Designing an antibody against a bacterial ABM domain-containing protein

A helical glutamine, whose amide can both donate and accept hydrogen bonds, stands among charged residues at this site on an ABM domain-containing protein. The binder is an antibody Fv, numbered sequentially along each chain. All structures are computed, and each outcome comes from comparing modelled interfaces, with nothing measured.

Target: MTKKLSIVRFKPKPEHFDEFIEAIKERNNGDTAMTEFKLMKTATEVVVIGVRDPSVFDESVQSGVEWLDQHRHMLQEYDPINRHTIPITGDLVE

Starting design: VH: QVQLVQSGAEVKKPGASVKVSCKASGYTFTNRNISWVRQAPGQGLEWMGVIFGNGNTRYAQKLQGRVTMTTDTSTSTAYMELRSLRSDDTAVYYCARLLQEAFDVWGQGTTVTVSS VL: DIQMTQSPSSLSASVGDRVTITCRASEDIESDVSWYQQKPGKAPKLLIYAASILETGVPSRFSGSGSGTDFTLTISSLQPEDFATYYCQQSDYHSTFGQGTKLEIK

Predicted starting complex, target first:
Amino acid sequence: MTKKLSIVRFKPKPEHFDEFIEAIKERNNGDTAMTEFKLMKTATEVVVIGVRDPSVFDESVQSGVEWLDQHRHMLQEYDPINRHTIPITGDLVE
Amino acid sequence: QVQLVQSGAEVKKPGASVKVSCKASGYTFTNRNISWVRQAPGQGLEWMGVIFGNGNTRYAQKLQGRVTMTTDTSTSTAYMELRSLRSDDTAVYYCARLLQEAFDVWGQGTTVTVSS
Amino acid sequence: DIQMTQSPSSLSASVGDRVTITCRASEDIESDVSWYQQKPGKAPKLLIYAASILETGVPSRFSGSGSGTDFTLTISSLQPEDFATYYCQQSDYHSTFGQGTKLEIK
Repeated sequence: MTKKLSIVRFKPKPEHFDEFIEAIKERNNGDTAMTEFKLMKTATEVVVIGVRDPSVFDESVQSGVEWLDQHRHMLQEYDPINRHTIPITGDLVE
Repeated sequence: QVQLVQSGAEVKKPGASVKVSCKASGYTFTNRNISWVRQAPGQGLEWMGVIFGNGNTRYAQKLQGRVTMTTDTSTSTAYMELRSLRSDDTAVYYCARLLQEAFDVWGQGTTVTVSS
Repeated sequence: DIQMTQSPSSLSASVGDRVTITCRASEDIESDVSWYQQKPGKAPKLLIYAASILETGVPSRFSGSGSGTDFTLTISSLQPEDFATYYCQQSDYHSTFGQGTKLEIK
């Protein structure tokens, strides 16, 4: 089965920027179901790039939404519909 | 269907403790966030705190030091314990699922009466 | 903590009326508002989250609007089952509720 690749953008509040990066790292060290993980930052954003097995993808996404509800106070919304994340997910092409 | 079912009514004396349970069914309990909200007779809703799926907790400032929230994932149950009870702790206690910044599923409520 | 102030505290209206309930946050909370309906002896029921998104199964006569500090719940044509108490709520670091608006039959 083709693995799933996700790119998720976050816009932390400036005063929580480093704290949010550490929260992402802590989650990844726990149990995220990601087989590959990269973390990128710009001046204003944090971007998580991860690869997951399709068999655990739906549960992993749900777990991520619930984790996000713990950390939304560190983030700025992008807009009222997206709230705190801009995700792109697709099939990994190897 | 998603349900939260709470333990039965309690009558307590001032100074005692109460522990209310909230059993989840109809969804996977792991990594779930459970909030507790109380409502005194004739009054509005008061948020008490939340326990997150990873076991972290946040408590309302007014209750800090008197409340403990826990979960038992093997039984899909959340617990709220309130200590050193006073008469003004008389209320209906609700558990509710926190999802996407809102409380989308609520338990039926547990009446706790504190009287001498 | 962020305070949520609802207005009015109580309201009398007739079936078919358009009803507006407001909620003001003590600081900018972006779109972090949800609205609940509670009938006597029952648990609250989620109506609206993220300021304007209607919860599944909630009638379309309910709508929410606003951002920042000022938020509104509107019932476009009041039905008999809509007489209840309504609460707004925000969930930043700590969650807080408005004091409630009791909607009564006129």

Each trial alters the working design, the best so far.

Is replacing light-chain Glu30 with Pro, in CDR-L1, predicted to improve on the working design? Prediction: No, a large step backward. Glu30 hydrogen-bonds to the backbone of target Glu77 and rests against that residue despite their like charges. With proline, the complex cannot be placed reliably, perhaps because the ring loses that bond and constrains the loop.

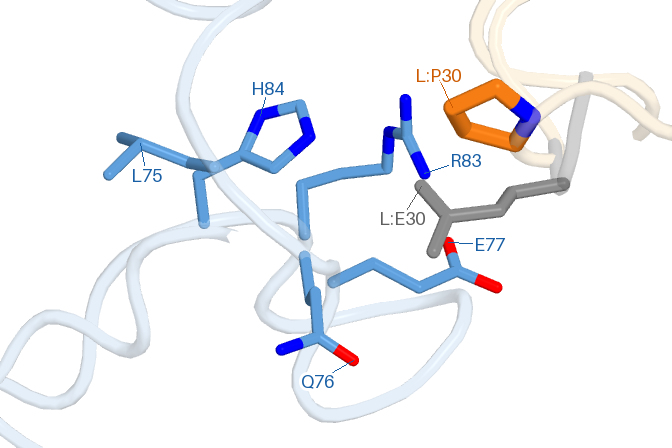
Light-chain Glu30 (old, gray) to Pro (new, orange), overlaid on the earlier pose near target Gln76, Glu77 and Arg83 (blue). Here and below, any dashes link polar atoms that lie close in one sampled model; the text goes by what most predictions agree on, which may be fewer bonds.

Does heavy-chain Arg58 to Asn, in CDR-H2, help predicted binding, or is it a liability? Prediction: It's a serious liability. Arg58 hydrogen-bonds to the backbone of target Gln70, the helical glutamine. Asparagine is probably too short to reach, and the variant's pose is uncertain.

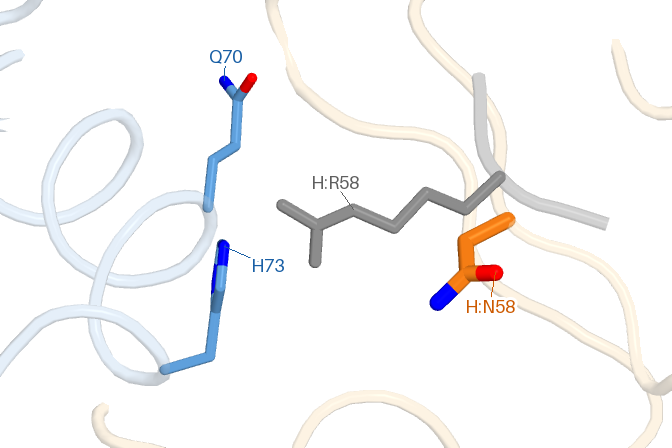
Heavy-chain Arg58 to Asn, near target Gln70 and His73.

Good or bad for modelled binding: heavy-chain Phe52 to Gly in CDR-H2, with heavy-chain Leu98 to Thr in CDR-H3? Prediction: Very bad. Phe52 lies against target Gln70, while Leu98 only grazes target Asp69. No dependable pose emerges. Losing the ring is a plausible cause, but the replacements are not separated.

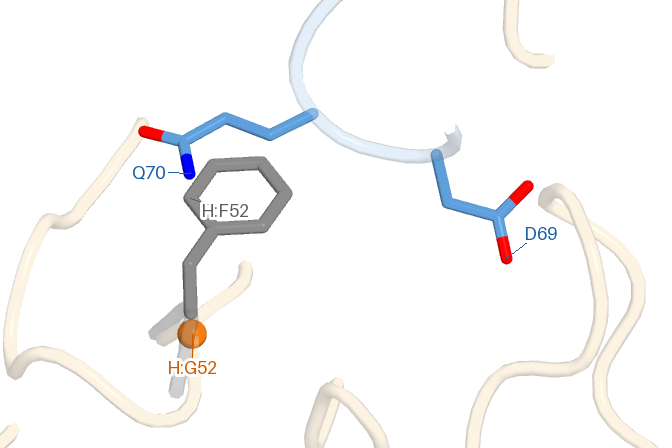
Heavy-chain Phe52 to Gly, overlaid on the earlier pose beside target Asp69 and Gln70.

Is heavy-chain Phe29 to Ser, in CDR-H1, a predicted improvement? Prediction: Yes, and it enters the working design. Neither residue holds a steady target contact here, so the effect may be indirect, through loop shape. Heavy-chain Asn54 takes over from Asn56 in hydrogen-bonding to target Gln70, while some contact with target Glu66 and Asp69 is lost.

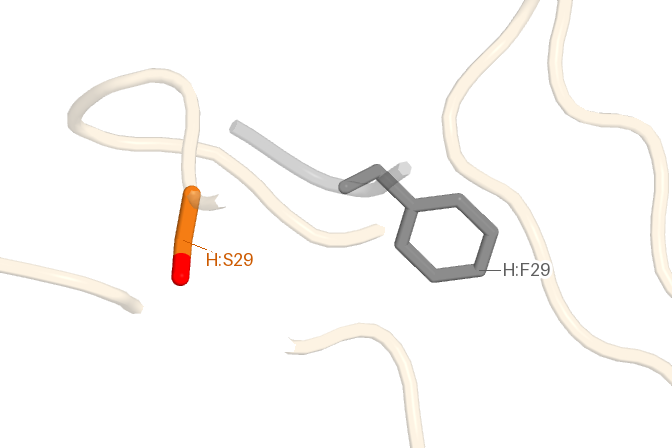
Heavy-chain Phe29 to Ser, with the old binder overlaid on the new pose and no target residue close enough to draw.

Do heavy-chain Thr30 to Val, light-chain Ser31 to Gly and light-chain Tyr93 to Asn help or hinder predicted binding? Prediction: They hinder it greatly. Thr30 skims the target helix, Ser31 in CDR-L1 hydrogen-bonds to target Glu77, and Tyr93 in CDR-L3 leans on target His73. The variant has no trustworthy pose, and the blame cannot be divided.

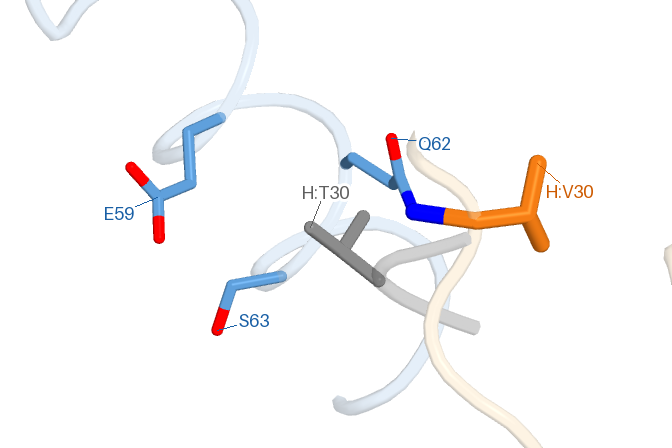
Heavy-chain Thr30 to Val, near target Glu59, Gln62 and Ser63.

Good or bad for computed binding: heavy-chain Phe52 to Val? Prediction: Very bad. The pose becomes uncertain. Valine is hydrophobic too, but its short, branched side chain probably cannot cover target Gln70 as a flat ring does.

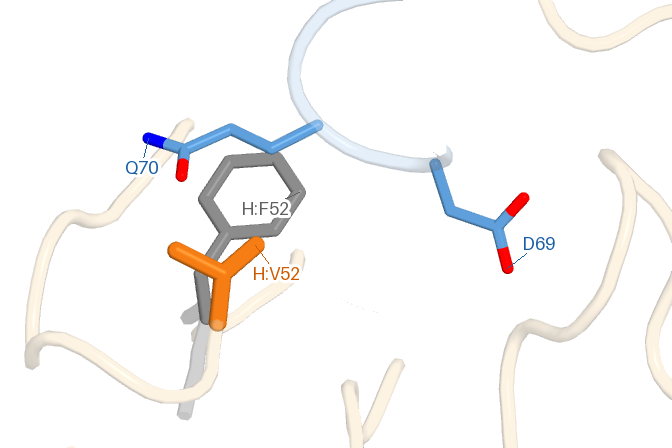
Heavy-chain Phe52 to Val, beside target Asp69 and Gln70.

Is heavy-chain Asn54 to Ser, in CDR-H2, expected to beat the working design? Prediction: No, it is roughly equal, and Asn54 stays. Both residues hydrogen-bond to target Gln70, suggesting that either small polar group serves.

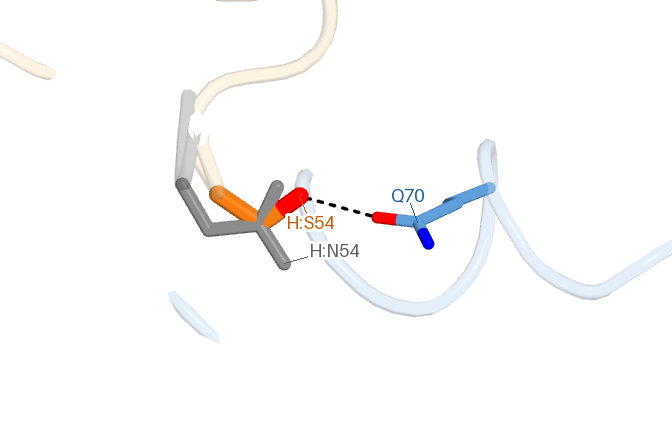
Heavy-chain Asn54 to Ser, beside target Gln70.

Does heavy-chain Phe52 to Trp strengthen or weaken modelled binding? Prediction: It weakens it sharply. Tryptophan still lies against target Gln70, so the contacts leave the drop unexplained. Since smaller residues also fare badly, the space may fit phenylalanine closely.

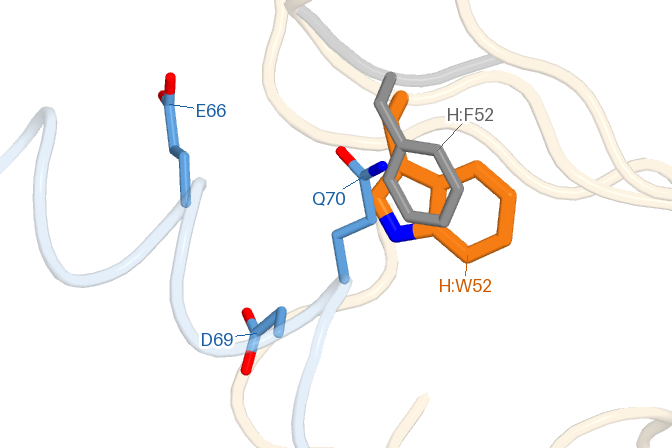
Heavy-chain Phe52 to Trp, near target Glu66, Asp69 and Gln70.

Good or bad for predicted binding: heavy-chain Asn56 to Thr in CDR-H2, with light-chain Ile53 to Arg in CDR-L2? Prediction: Good, and both are kept. Thr56, like Asn56, only brushes target Gln70. Ile53 hardly reaches target Pro80, whereas the longer, polar arginine hydrogen-bonds to the backbone of target Ile81. That bond may explain the gain, though neither replacement is tested alone.

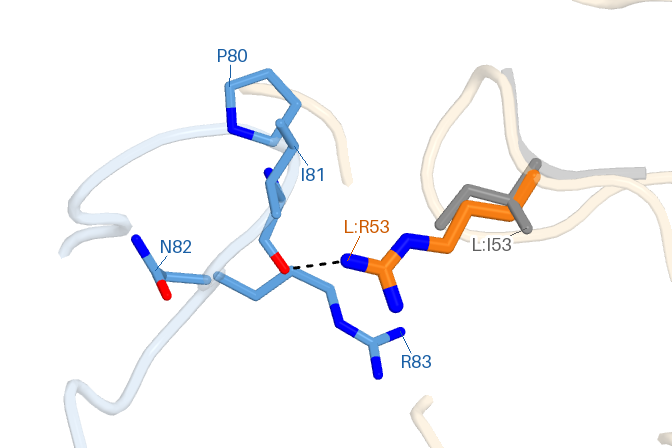
Light-chain Ile53 to Arg, near target Pro80, Ile81, Asn82 and Arg83.

Are heavy-chain Gly53 to Arg and heavy-chain Leu99 to Thr a predicted improvement? Prediction: No, a step backward. In CDR-H2, Gly53's backbone hydrogen bond to target Glu66 gives way to a salt bridge and packing against target Ser63 and Glu66. In CDR-H3, Thr99 remains as marginal as leucine. Heavy-chain Arg32 also loses its backbone bond to Glu66, so the new charge pair may not repay what is disturbed.

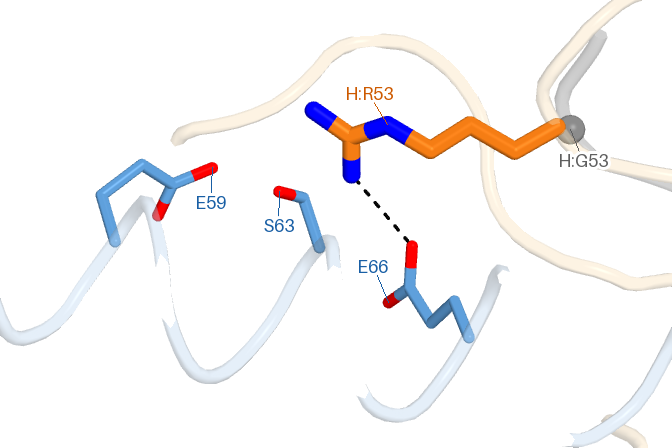
Heavy-chain Gly53 to Arg, near target Glu59, Ser63 and Glu66.

Is heavy-chain Asn33 to Lys, in CDR-H1, an asset or a liability for predicted binding? Prediction: A major liability. Asn33 hydrogen-bonds to the backbone of target Glu66. Lysine might seem suited to this acidic helix, but it yields no reliable pose, perhaps being too long for so close an approach.

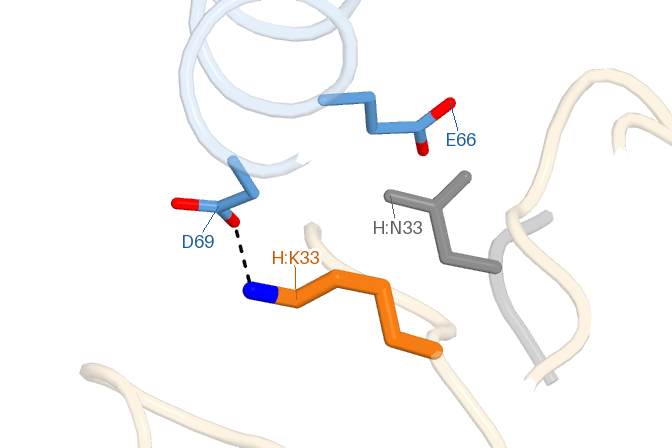
Heavy-chain Asn33 to Lys, beside target Glu66 and Asp69.

Good or bad for modelled binding: light-chain Ser31 to Ile? Prediction: Very bad. Ser31 hydrogen-bonds to target Glu77 and touches target Pro80. Isoleucine packs against Pro80 and target Arg83 but has no hydroxyl, and the bonding to Glu77 disappears, which probably matters more. Heavy-chain Arg32 also loses its salt bridge to target Glu66.

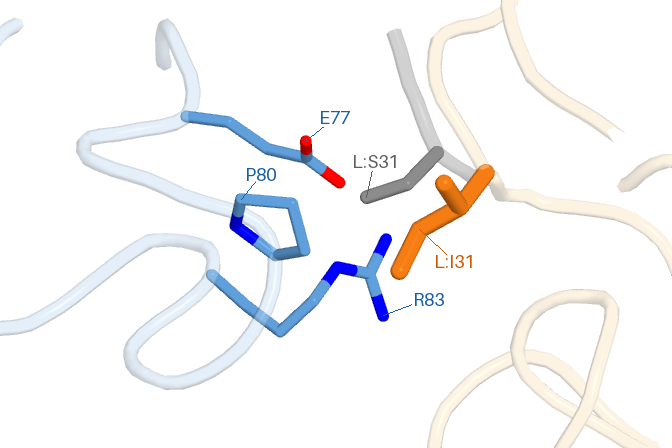
Light-chain Ser31 to Ile, near target Glu77, Pro80 and Arg83.

Are heavy-chain Leu99 to Phe, light-chain Ser31 to Glu and light-chain Arg53 to Ile expected to improve the working design? Prediction: No, a step backward. Phe99 gains packing against target Gln62, Val65 and Glu66. Glu31 forms a salt bridge with target Arg83, but trades hydrogen bonding to target Glu77 for a like charge beside it. Ile53 gives up the bond to target Ile81. The light-chain losses plausibly outweigh the gains.

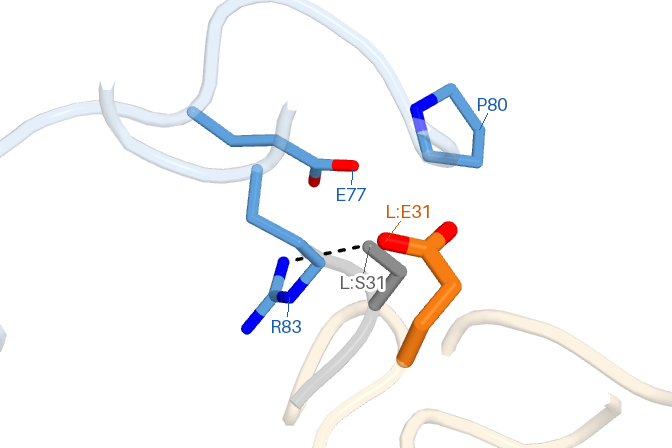
Light-chain Ser31 to Glu, near target Glu77, Pro80 and Arg83.

Do heavy-chain Asn54 to Ser, heavy-chain Leu99 to Tyr and light-chain His94 to Leu help or hurt computed binding? Prediction: They help, and all are carried forward. Tyr99 lies against target Val65 and Glu66, where leucine makes little contact. Ser54 keeps the hydrogen bond to target Gln70 and heavy-chain Thr56 gains one, although heavy-chain Arg32 loses its bonds to Glu66. Light-chain position 94, in CDR-L3, has no steady contact either way. The ring is a plausible contributor, but is not isolated.

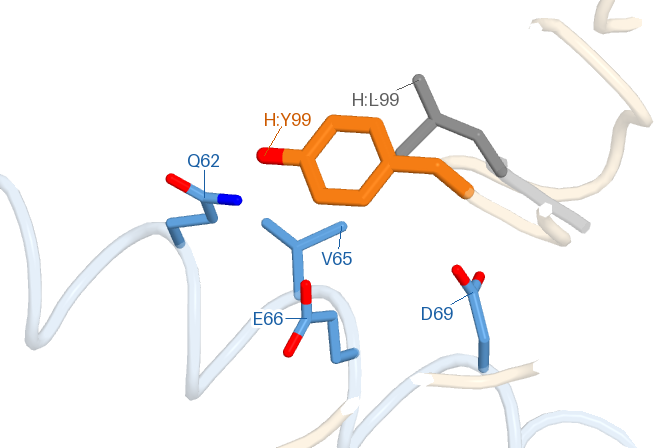
Heavy-chain Leu99 to Tyr, near target Gln62, Val65, Glu66 and Asp69.

Good or bad for predicted binding: heavy-chain Arg32 to Ala, heavy-chain Phe52 to Tyr and light-chain Asp92 to Phe? Prediction: Very bad. The pose shifts, and none of the new residues keeps a steady target contact. Arg32 in CDR-H1 only grazes target Glu66 by now, so losing Phe52's packing against target Gln70, or that of Asp92 in CDR-L3 against target His73, seems the likelier cause.

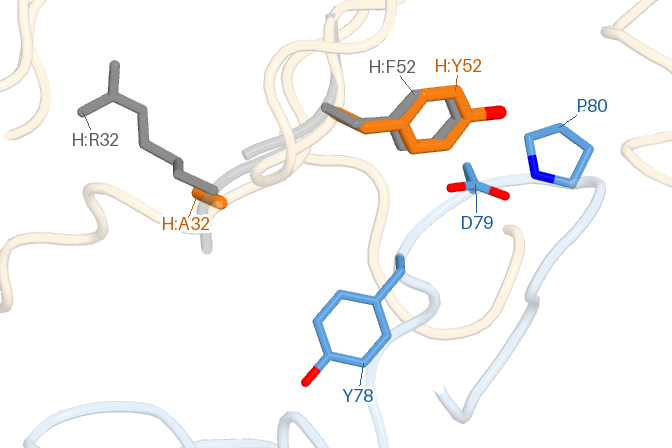
Heavy-chain Phe52 to Tyr and Arg32 to Ala, with the old binder overlaid on the new pose and target Tyr78, Asp79 and Pro80 drawn.

Are heavy-chain Arg32 to Ala and light-chain Val33 to Leu a predicted improvement? Prediction: No, roughly equal, and neither is kept. Alanine gives up only a faint contact with target Glu66, and light-chain position 33, in CDR-L1, stays off the target. This suggests that removing Arg32 is not what drives the previous trial's drop.

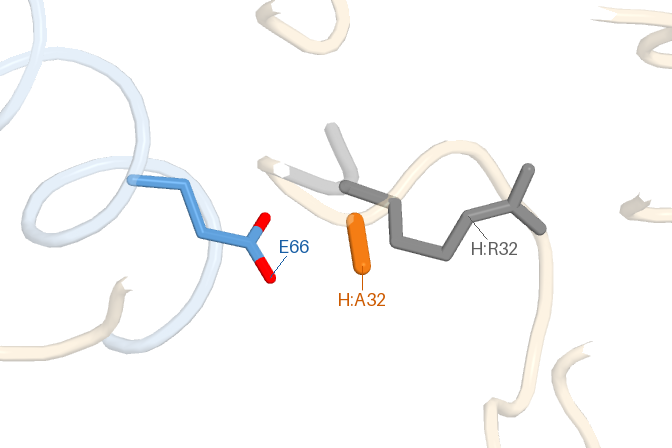
Heavy-chain Arg32 to Ala, near target Glu66.

The best design carries heavy-chain Ser29, Ser54, Thr56 and Tyr99 with light-chain Arg53 and Leu94. It is predicted to bind far better than the start, with a confidently modelled interface in which Ser29 now hydrogen-bonds to target Glu66.

Final design: VH: QVQLVQSGAEVKKPGASVKVSCKASGYTSTNRNISWVRQAPGQGLEWMGVIFGSGTTRYAQKLQGRVTMTTDTSTSTAYMELRSLRSDDTAVYYCARLYQEAFDVWGQGTTVTVSS VL: DIQMTQSPSSLSASVGDRVTITCRASEDIESDVSWYQQKPGKAPKLLIYAASRLETGVPSRFSGSGSGTDFTLTISSLQPEDFATYYCQQSDYLSTFGQGTKLEIK

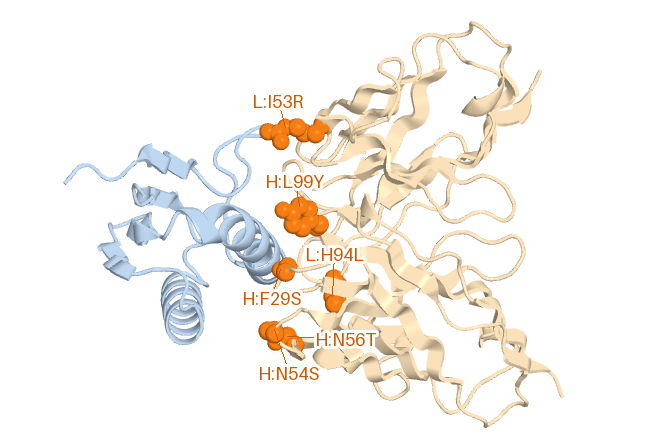
The final complex, with the target pale blue, the binder pale orange and side chains that differ from the start as orange spheres.

The predictions favor surrounding target Gln70 with heavy-chain Phe52, small polar residues at 54 and 56, and a long arginine at 58. Along the same helix, they favor compact heavy-chain Asn33 and, less certainly, Gly53 and Tyr99. At the target's loop, they favor light-chain Glu30, a small hydrogen-bonding Ser31 facing target Glu77, and probably Arg53 reaching the backbone of target Ile81. Heavy-chain Glu101, pairing with target Arg72 and Arg83, and light-chain Asp92 and Tyr93, against target His73, also carry the modelled interface, though none is tested alone. The predictions discourage resizing heavy-chain Phe52, placing proline at light-chain 30, and trading existing hydrogen bonds for bulk or a new charge pair.